The surface considered here, on a TetR-family transcriptional regulator from an unclassified Streptococcus, poses a mixed chemical problem. Acidic side chains lie close to greasy and aromatic ones on neighbouring helices, a basic stretch runs into a short loop, and some of the polar groups on offer belong to the backbone. A binder must therefore satisfy charge and exclude water within a small area. The binder was a nanobody, a single antibody domain that reaches its target mainly through three loops (CDR1, CDR2 and CDR3). All structures and binding effects described below were computed, not measured, and would need experiments to confirm them.

Target sequence: MVERKMSPNSLENLKKSNQEANAITRESLEISLLQLLERKSLSKITISELVHRAGVSRSAFYRNYSSKEEILETIFKRSIQRMLAPLSQYSKKADLYLIWLSLFKAAKKEAYVISLAVDYGMEKLLEQAIFDFLEKRNEAKQKKWELI

Starting nanobody sequence: QVQLVESGGGSVQAGGSLRLSCAASGNTPIIRVRGWFRQGPGKEREGVASIRVRRGLTYYTDSVKGRFTISQDNAKNTIYLQMNSLKPEDTAMYFCAGQRVSLTVGLSPEEVDYWGRGTQVTVSS

In silico complex, binder last:
Amino acid sequence: MVERKMSPNSLENLKKSNQEANAITRESLEISLLQLLERKSLSKITISELVHRAGVSRSAFYRNYSSKEEILETIFKRSIQRMLAPLSQYSKKADLYLIWLSLFKAAKKEAYVISLAVDYGMEKLLEQAIFDFLEKRNEAKQKKWELI
Amino acid sequence: QVQLVESGGGSVQAGGSLRLSCAASGNTPIIRVRGWFRQGPGKEREGVASIRVRRGLTYYTDSVKGRFTISQDNAKNTIYLQMNSLKPEDTAMYFCAGQRVSLTVGLSPEEVDYWGRGTQVTVSS
């Protein structure tokens, strides 16, 4: 039996379509998990009820995540990016106090997700992300002074 | 809609013990941090102890560490404060508190969403 060969363009379009479907699945699962966590703890949420609320199959769940905990971690990582991304636009002259004040204000907007992440022991992800941000800022400052 | 009802207050001599209880009713799953505040005569309300319900992580203000223990019974939606080695300076109105969200490890009255009515604890010399 001769196998059908896909063209390079057809294969690339199939990969893009699968990526779009997985992104929708991930978003649906994330929204559904947050809704369920308003009512009960993570340990009491079954995969069955999660996929049912999200309108996806169990197979779709396991293609995208290994666990419910990974979904919460992904939600929290996205919140961290929302908090830190605007800070990269501050000049090197910006007072560190202003950066910390802006970070605290951003954290208040993400307060629900942060509080939830702390409930499940994920606070070190934020600590590490802030440390990495500050370290990158210090390296950029040193490079500019060296060039001058 | 959450109601918090304290019990177990009273009078005791210095060195004695009391156990406070706070039962929660209503939409209790939204409460993620529960704890105790106290307000002594002429003083501002201060945090005493807290527990993150889902994690079990506890916090104590320095003046009560080693003497007070916060615990929970989630089946009864109740937290407890076991107060040992009581001192006259522990005399205060004790308030149960519930928080939906906490950005800090310690206690912050500005983050409290639900307050109990309070129960009086009096420690005599």

Residues were numbered sequentially along each chain, not by an antibody scheme. In the starting model, three binder arginines dominated the polar contacts. Arg52 (CDR2) formed a salt bridge with target Asp119 and hydrogen-bonded to the backbone of target Ser115; Arg55 (CDR2) formed one with target Glu123; and Arg32 (CDR1) hydrogen-bonded to target Tyr112 and to the backbone of target Leu37. Binder Val101 and Leu103 (CDR3) supplied greasy contacts around target Ala111 and Ile114.

The first mutant carried Pro29→Phe + Val101→Gly + Ser102→Pro. Its bond with the target was predicted to be far weaker than that of the parent sequence, here the starting design. In the parent, Pro29 lay against target Arg39, Val101 packed among target Ala111, Tyr112 and Ser115, and the backbone of Ser102 hydrogen-bonded to Ser115. The mutant gave no reliable placement, so no replacement contacts could be read. Glycine has no side chain to fill the place of Val101, which may have contributed, but the three mutations were not separated. The parent was retained.

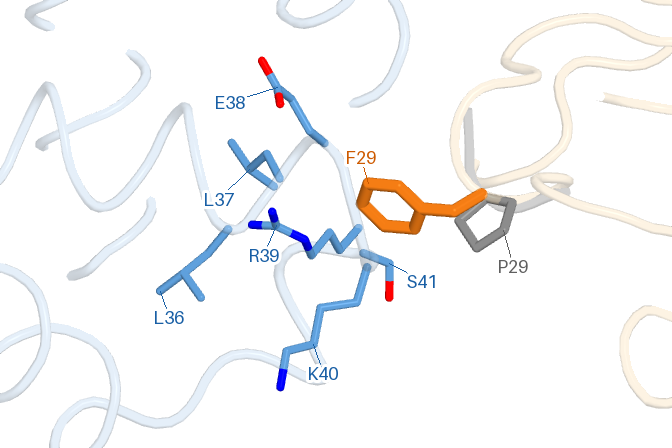
Close-up of Pro29→Phe laid onto the parent pose, with the old side chain gray, the new one orange and target residues, including Leu37, Glu38, Arg39 and Lys40, blue. In every panel, a dashed line is a polar contact in that particular model; some don't hold up in repeat predictions, and the text doesn't count them.

Arg100→Tyr + Leu103→Trp, both in CDR3, followed on the same parent: by prediction, probably a much worse binder. Arg100 had only grazed target Ser115, whereas Leu103 had packed against target Lys108, Ala111 and Ile114. The model could not place the mutant loop with confidence. Tryptophan is much larger than leucine and may have been too bulky for this spot, although the tyrosine could equally have been at fault. The starting design remained the parent.

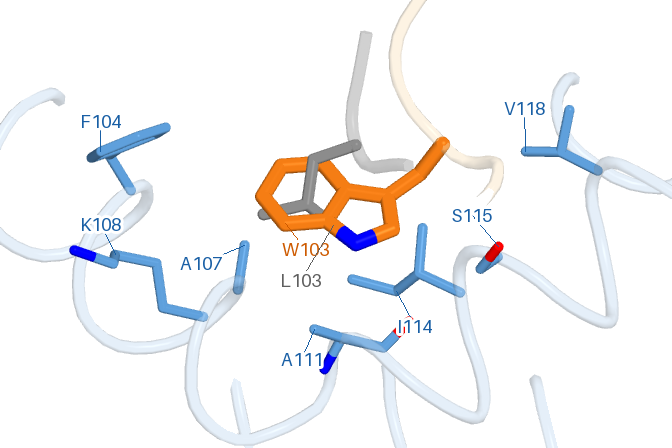
Close-up of Leu103→Trp laid onto the parent pose, with target residues including Ala107, Lys108, Ala111 and Ile114.

With Pro29→Ala introduced alone in CDR1, the interaction between nanobody and target was predicted to weaken greatly. The proline had rested on target Arg39; the alanine mutant yielded no trustworthy pose in which to look for a substitute contact. Because one small contact seems too little to explain so large a loss, proline's rigid ring may have mattered more by restraining the loop. The parent again stood.

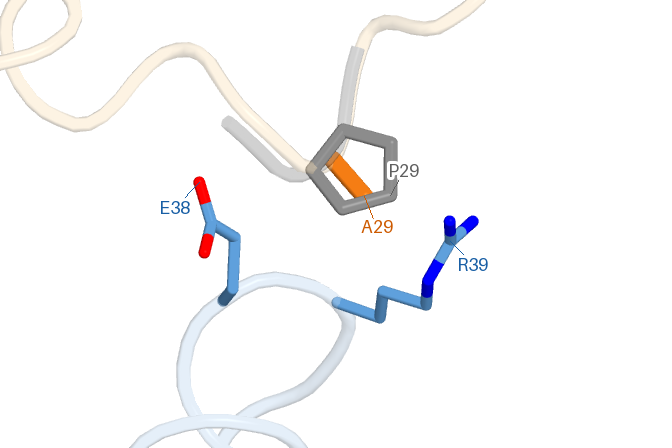
Close-up of Pro29→Ala, with target residues Glu38 and Arg39.

Val101→Asn was then made in the starting design, and its predicted affinity came out ahead of the parent's. Asn101 occupied the same surroundings as the valine, against target Ala111, Tyr112 and Ser115. Elsewhere, Leu103 gained contact with target Ala107, while Arg32 lost its hydrogen bonds to Tyr112 and to the backbone of Leu37. The gain thus came despite lost polar contacts; asparagine's polarity may simply have suited a site bordered by a tyrosine and a serine. This mutant became the parent sequence.

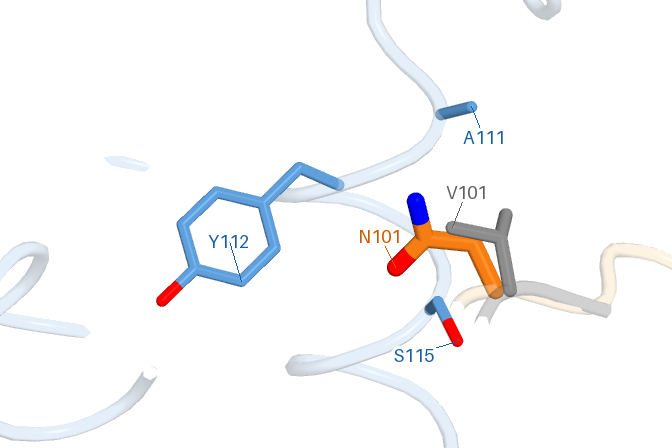
Close-up of Val101→Asn, with target residues Ala111, Tyr112 and Ser115.

In the Arg54→Ile mutant, built on the Asn101 parent, the bond with the target was predicted to be weaker than before. Arg54, in CDR2, had hydrogen-bonded to the backbone of target Leu37 and lain against target Ser41. Ile54 turned instead to target Asp119 and Tyr120. An aliphatic side chain cannot replace the lost hydrogen bond, and the new contacts apparently did not compensate. Arg54 was kept for the time being.

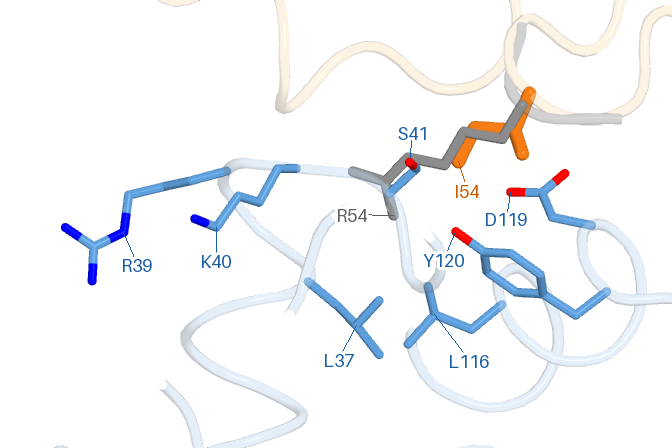
Close-up of Arg54→Ile, with target residues including Leu37, Ser41, Asp119 and Tyr120.

Pro29→Asn + Arg52→His, spanning CDR1 and CDR2, was annotated by prediction as probably a much worse binder. In the parent, Arg52 paired with target Asp119, packed on target Val118 and hydrogen-bonded to both the side chain and the backbone of Ser115, while Pro29 touched Arg39. No dependable pose emerged for the mutant. Histidine is smaller than arginine and usually carries less positive charge, so it was probably a poorer partner for the aspartate. The share owed to Asn29 is unknown, and the parent did not change.

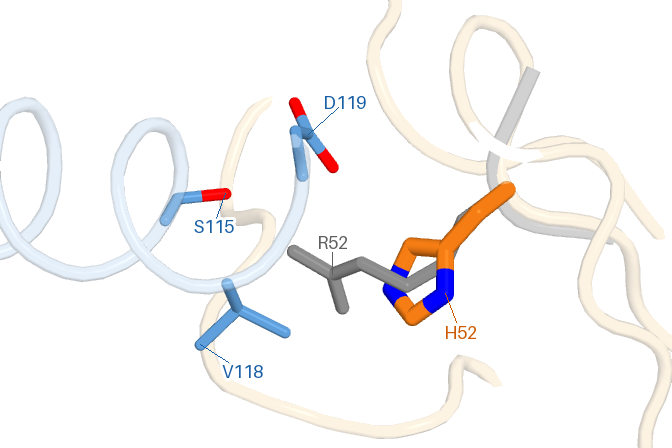
Close-up of Arg52→His laid onto the parent pose, with target residues Ser115, Val118 and Asp119.

Once Arg32→Ile was introduced in CDR1, the interaction was predicted to weaken severely. In this parent, Arg32 retained only its packing against target Tyr112, and the mutant could not be placed reliably. Isoleucine removes a positive charge from the neighbourhood of acidic target residues, which may have contributed, but the one contact recorded beforehand does not account for the size of the loss. Arg32 stayed in the parent.

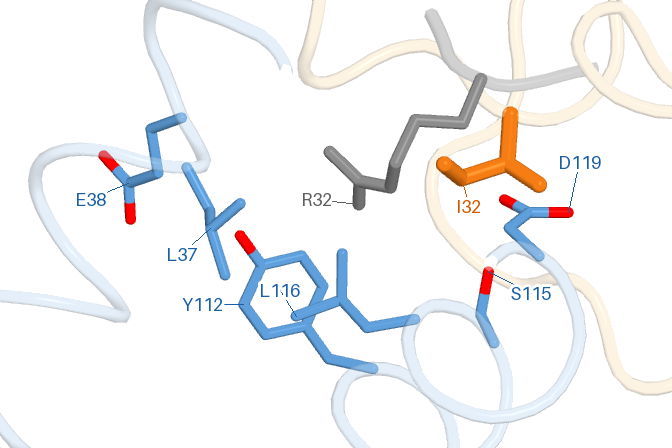
Close-up of Arg32→Ile, with target residues including Leu37, Tyr112, Ser115 and Asp119.

The predicted affinity of the mutant Arg52→Ile + Arg54→His + Val105→Ile came out far behind that of the parent. Arg52 had held target Asp119 and Ser115, Arg54 had reached the backbone of Leu37 and touched Ser41, and Val105, in CDR3, had only brushed target Ile148. None of the new side chains could be positioned with confidence. Ile52 has no charge with which to pair with Asp119, a likely part of the damage, though the mutations were tested only together. The Asn101 parent was carried on.

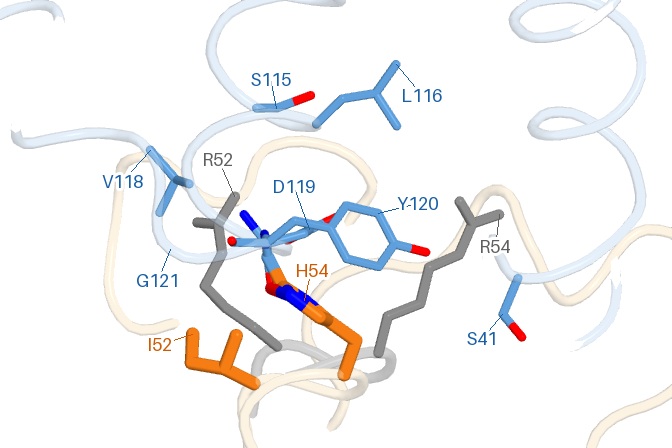
Close-up of Arg54→His and Arg52→Ile, with target residues including Ser41, Ser115, Asp119 and Tyr120.

Arg54→Ile + Arg100→Leu returned to position 54, now with a CDR3 mutation alongside. The bond with the target was predicted to be stronger than in the parent. Ile54 packed on target Ser41, Asp119 and Tyr120, while Leu100 made no lasting contact. The backbones of Asn27 and Thr28 gained hydrogen bonds to target Arg39, and that of Ile30 gained one to the backbone of Glu38. Packing by Pro29 on Arg39, Arg32 on Tyr112 and Asn101 on Ala111 was lost. Since Ile54 alone had been unfavorable in this same parent, Leu100 made the difference in its company; the contacts do not show how. The double mutant became the parent sequence.

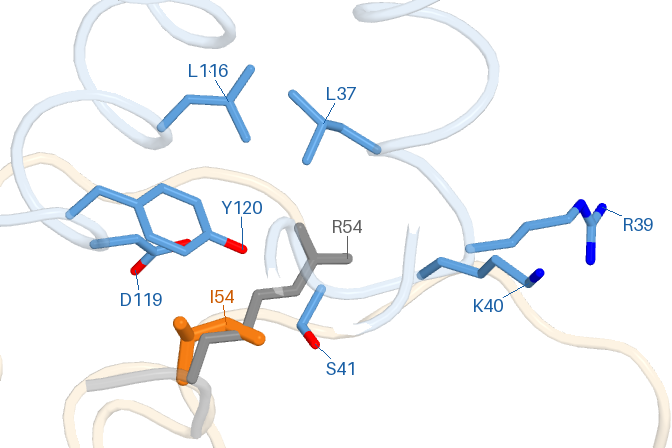
Close-up of Arg54→Ile in the double mutant, with target residues including Leu37, Ser41, Asp119 and Tyr120.

Ser102→Ala, in CDR3, was by prediction probably a neutral change. The hydrogen bond from residue 102 to target Ser115 persisted, and Asn101 regained contact with Ala111. The bond was made by the binder's backbone, which alanine also possesses, so losing the serine hydroxyl probably cost little. The parent was left as it was, with Ser102.

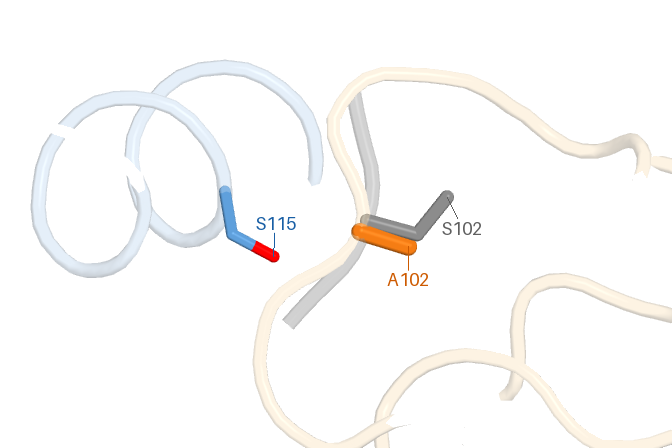
Close-up of Ser102→Ala, with target residue Ser115.

With Ser102→Ala + Leu103→Ile + Gly106→Ser, all in CDR3, the interaction was predicted to strengthen. Ile103 kept the leucine's packing on target Ile114, Ala102 now only skimmed Ser115, and residue 106 had no steady target contact before or after. Asn101 gained Ala111 but gave up Ser115. These exchanges do not clearly explain the improvement. Ala102 alone had been neutral, so the benefit probably involved Ile103, Ser106 or the combination. This triple mutant became the new parent sequence.

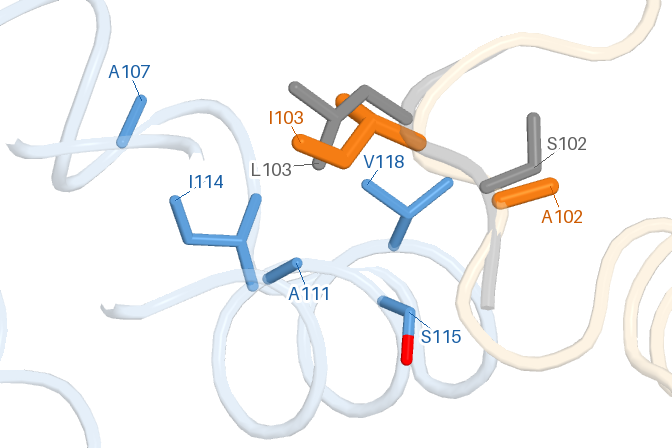
Close-up of Leu103→Ile and Ser102→Ala, with target residues including Ala111, Ile114 and Ser115.

Ser108→Ala was next introduced further along CDR3, and its predicted affinity came out even with the parent's. Neither the serine nor the alanine had a steady contact with the target, so a small change in size and polarity there probably had little to act upon. The parent kept Ser108.

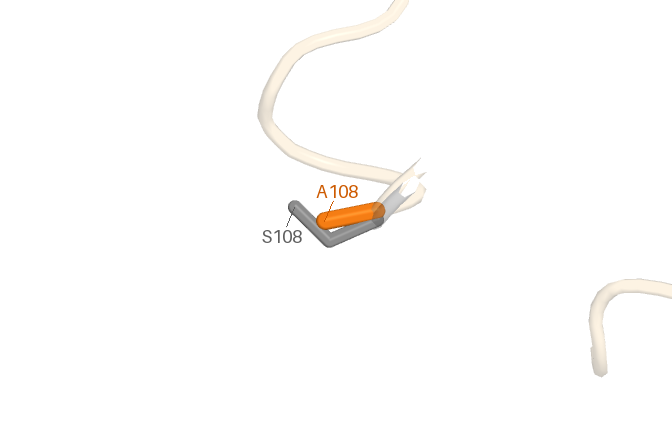
Close-up of Ser108→Ala, with no target residue near enough to be drawn.

In the Asn27→Leu + Arg55→Phe mutant, the bond with the target was predicted to be far weaker than in the parent. Asn27 (CDR1) had hydrogen-bonded to target Arg39; Arg55 (CDR2) had paired with target Glu123, packed on Asp119 and hydrogen-bonded to the backbone of Val118. The mutant model offered no pose worth interpreting. Phenylalanine carries no charge to answer Glu123, which probably hurt, but the contribution of Leu27 could not be separated. The parent was unchanged.

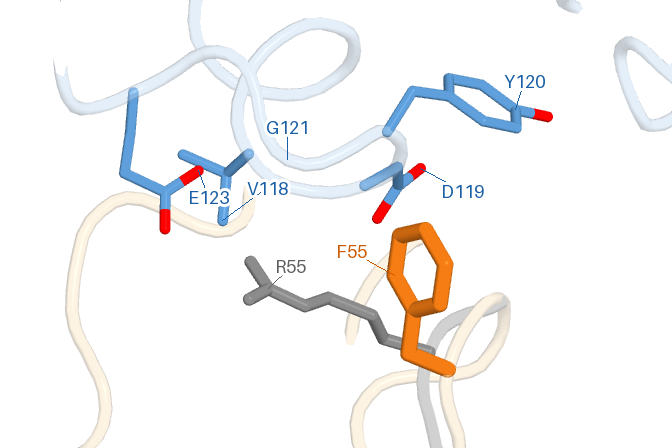
Close-up of Arg55→Phe laid onto the parent pose, with target residues including Val118, Asp119 and Glu123.

Pro109→Glu, in CDR3, was annotated by prediction as probably a neutral change. Position 109 had no steady target contact with either residue, so the added negative charge probably lay too far away to matter much. Arg55 lost its packing on target Asp119, without a visible penalty. Pro109 remained in the parent.

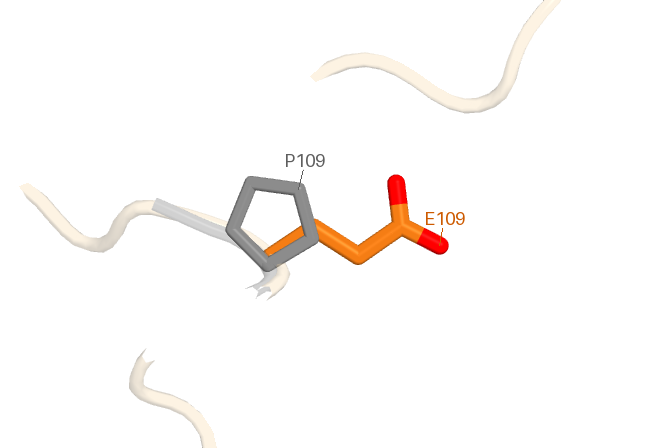
Close-up of Pro109→Glu, with no target residue near enough to be drawn.

Once Ile54→Leu + Ile103→Thr was introduced, joining CDR2 and CDR3, the interaction was predicted to weaken. Leu54 kept target Asp119 but lost Ser41 and Tyr120. Thr103 stayed on Ile114 and added Ser115, which Arg32 also came to touch. The poorer packing at position 54 may have outweighed these gains, though the two mutations were not tested apart. The parent was kept.

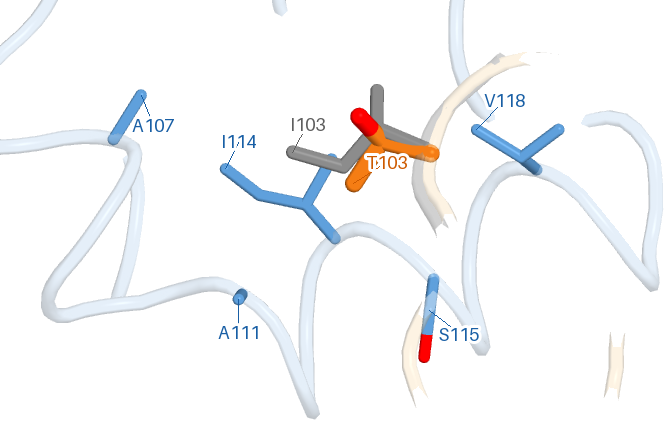
Close-up of Ile103→Thr, with target residues including Ala107, Ala111, Ile114 and Ser115.

The best design overall was therefore the parent carrying Ile54, Leu100, Asn101, Ala102, Ile103 and Ser106, predicted to bind far better than the starting nanobody. In its confident model, Arg32 formed a salt bridge with target Asp119 and hydrogen-bonded to the backbone of Leu37.

Final nanobody sequence: QVQLVESGGGSVQAGGSLRLSCAASGNTPIIRVRGWFRQGPGKEREGVASIRVIRGLTYYTDSVKGRFTISQDNAKNTIYLQMNSLKPEDTAMYFCAGQLNAITVSLSPEEVDYWGRGTQVTVSS

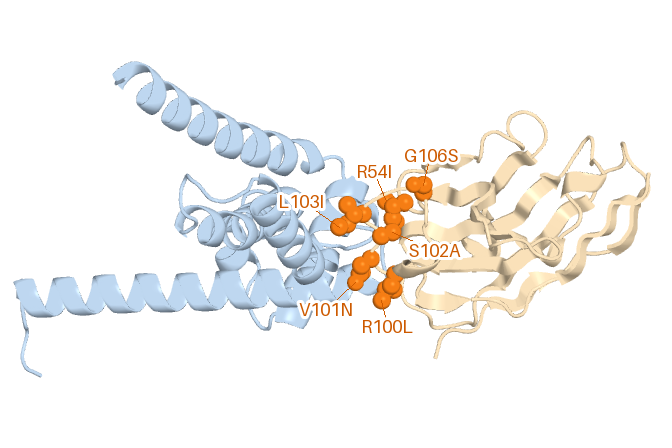
The whole final complex, with the target pale blue, the binder pale orange and the side chains that differ from the start shown as orange spheres.

Taken together, the predictions favor a binder that answers the target's acidic residues with arginine: positions 52 and 32 near Asp119, and position 55 near Glu123. Every uncharged or weakly charged substitute tried there fared far worse, although only position 32 was tested alone. They also favor proline at position 29. Phenylalanine, alanine and asparagine all accompanied large losses, the alanine on its own, yet the final design did without the proline's packing on Arg39, which suggests a role in loop shape.

Position 54 appears to want isoleucine beside Ser41, Asp119 and Tyr120, but only with Leu100 present; without it, arginine was preferred. At position 101, a compact polar asparagine was favored over valine near Ala111 and Tyr112. Position 103 seems suited to a medium-sized aliphatic residue against Ile114, while tryptophan and threonine there each accompanied a loss in combination with another mutation. Position 102 tolerates alanine, and positions 108 and 109 accepted change with little predicted effect. What the predictions advise against is removing the arginines, replacing Pro29, or judging a mutation by its own contacts alone, since Leu100 helped without any steady contact of its own.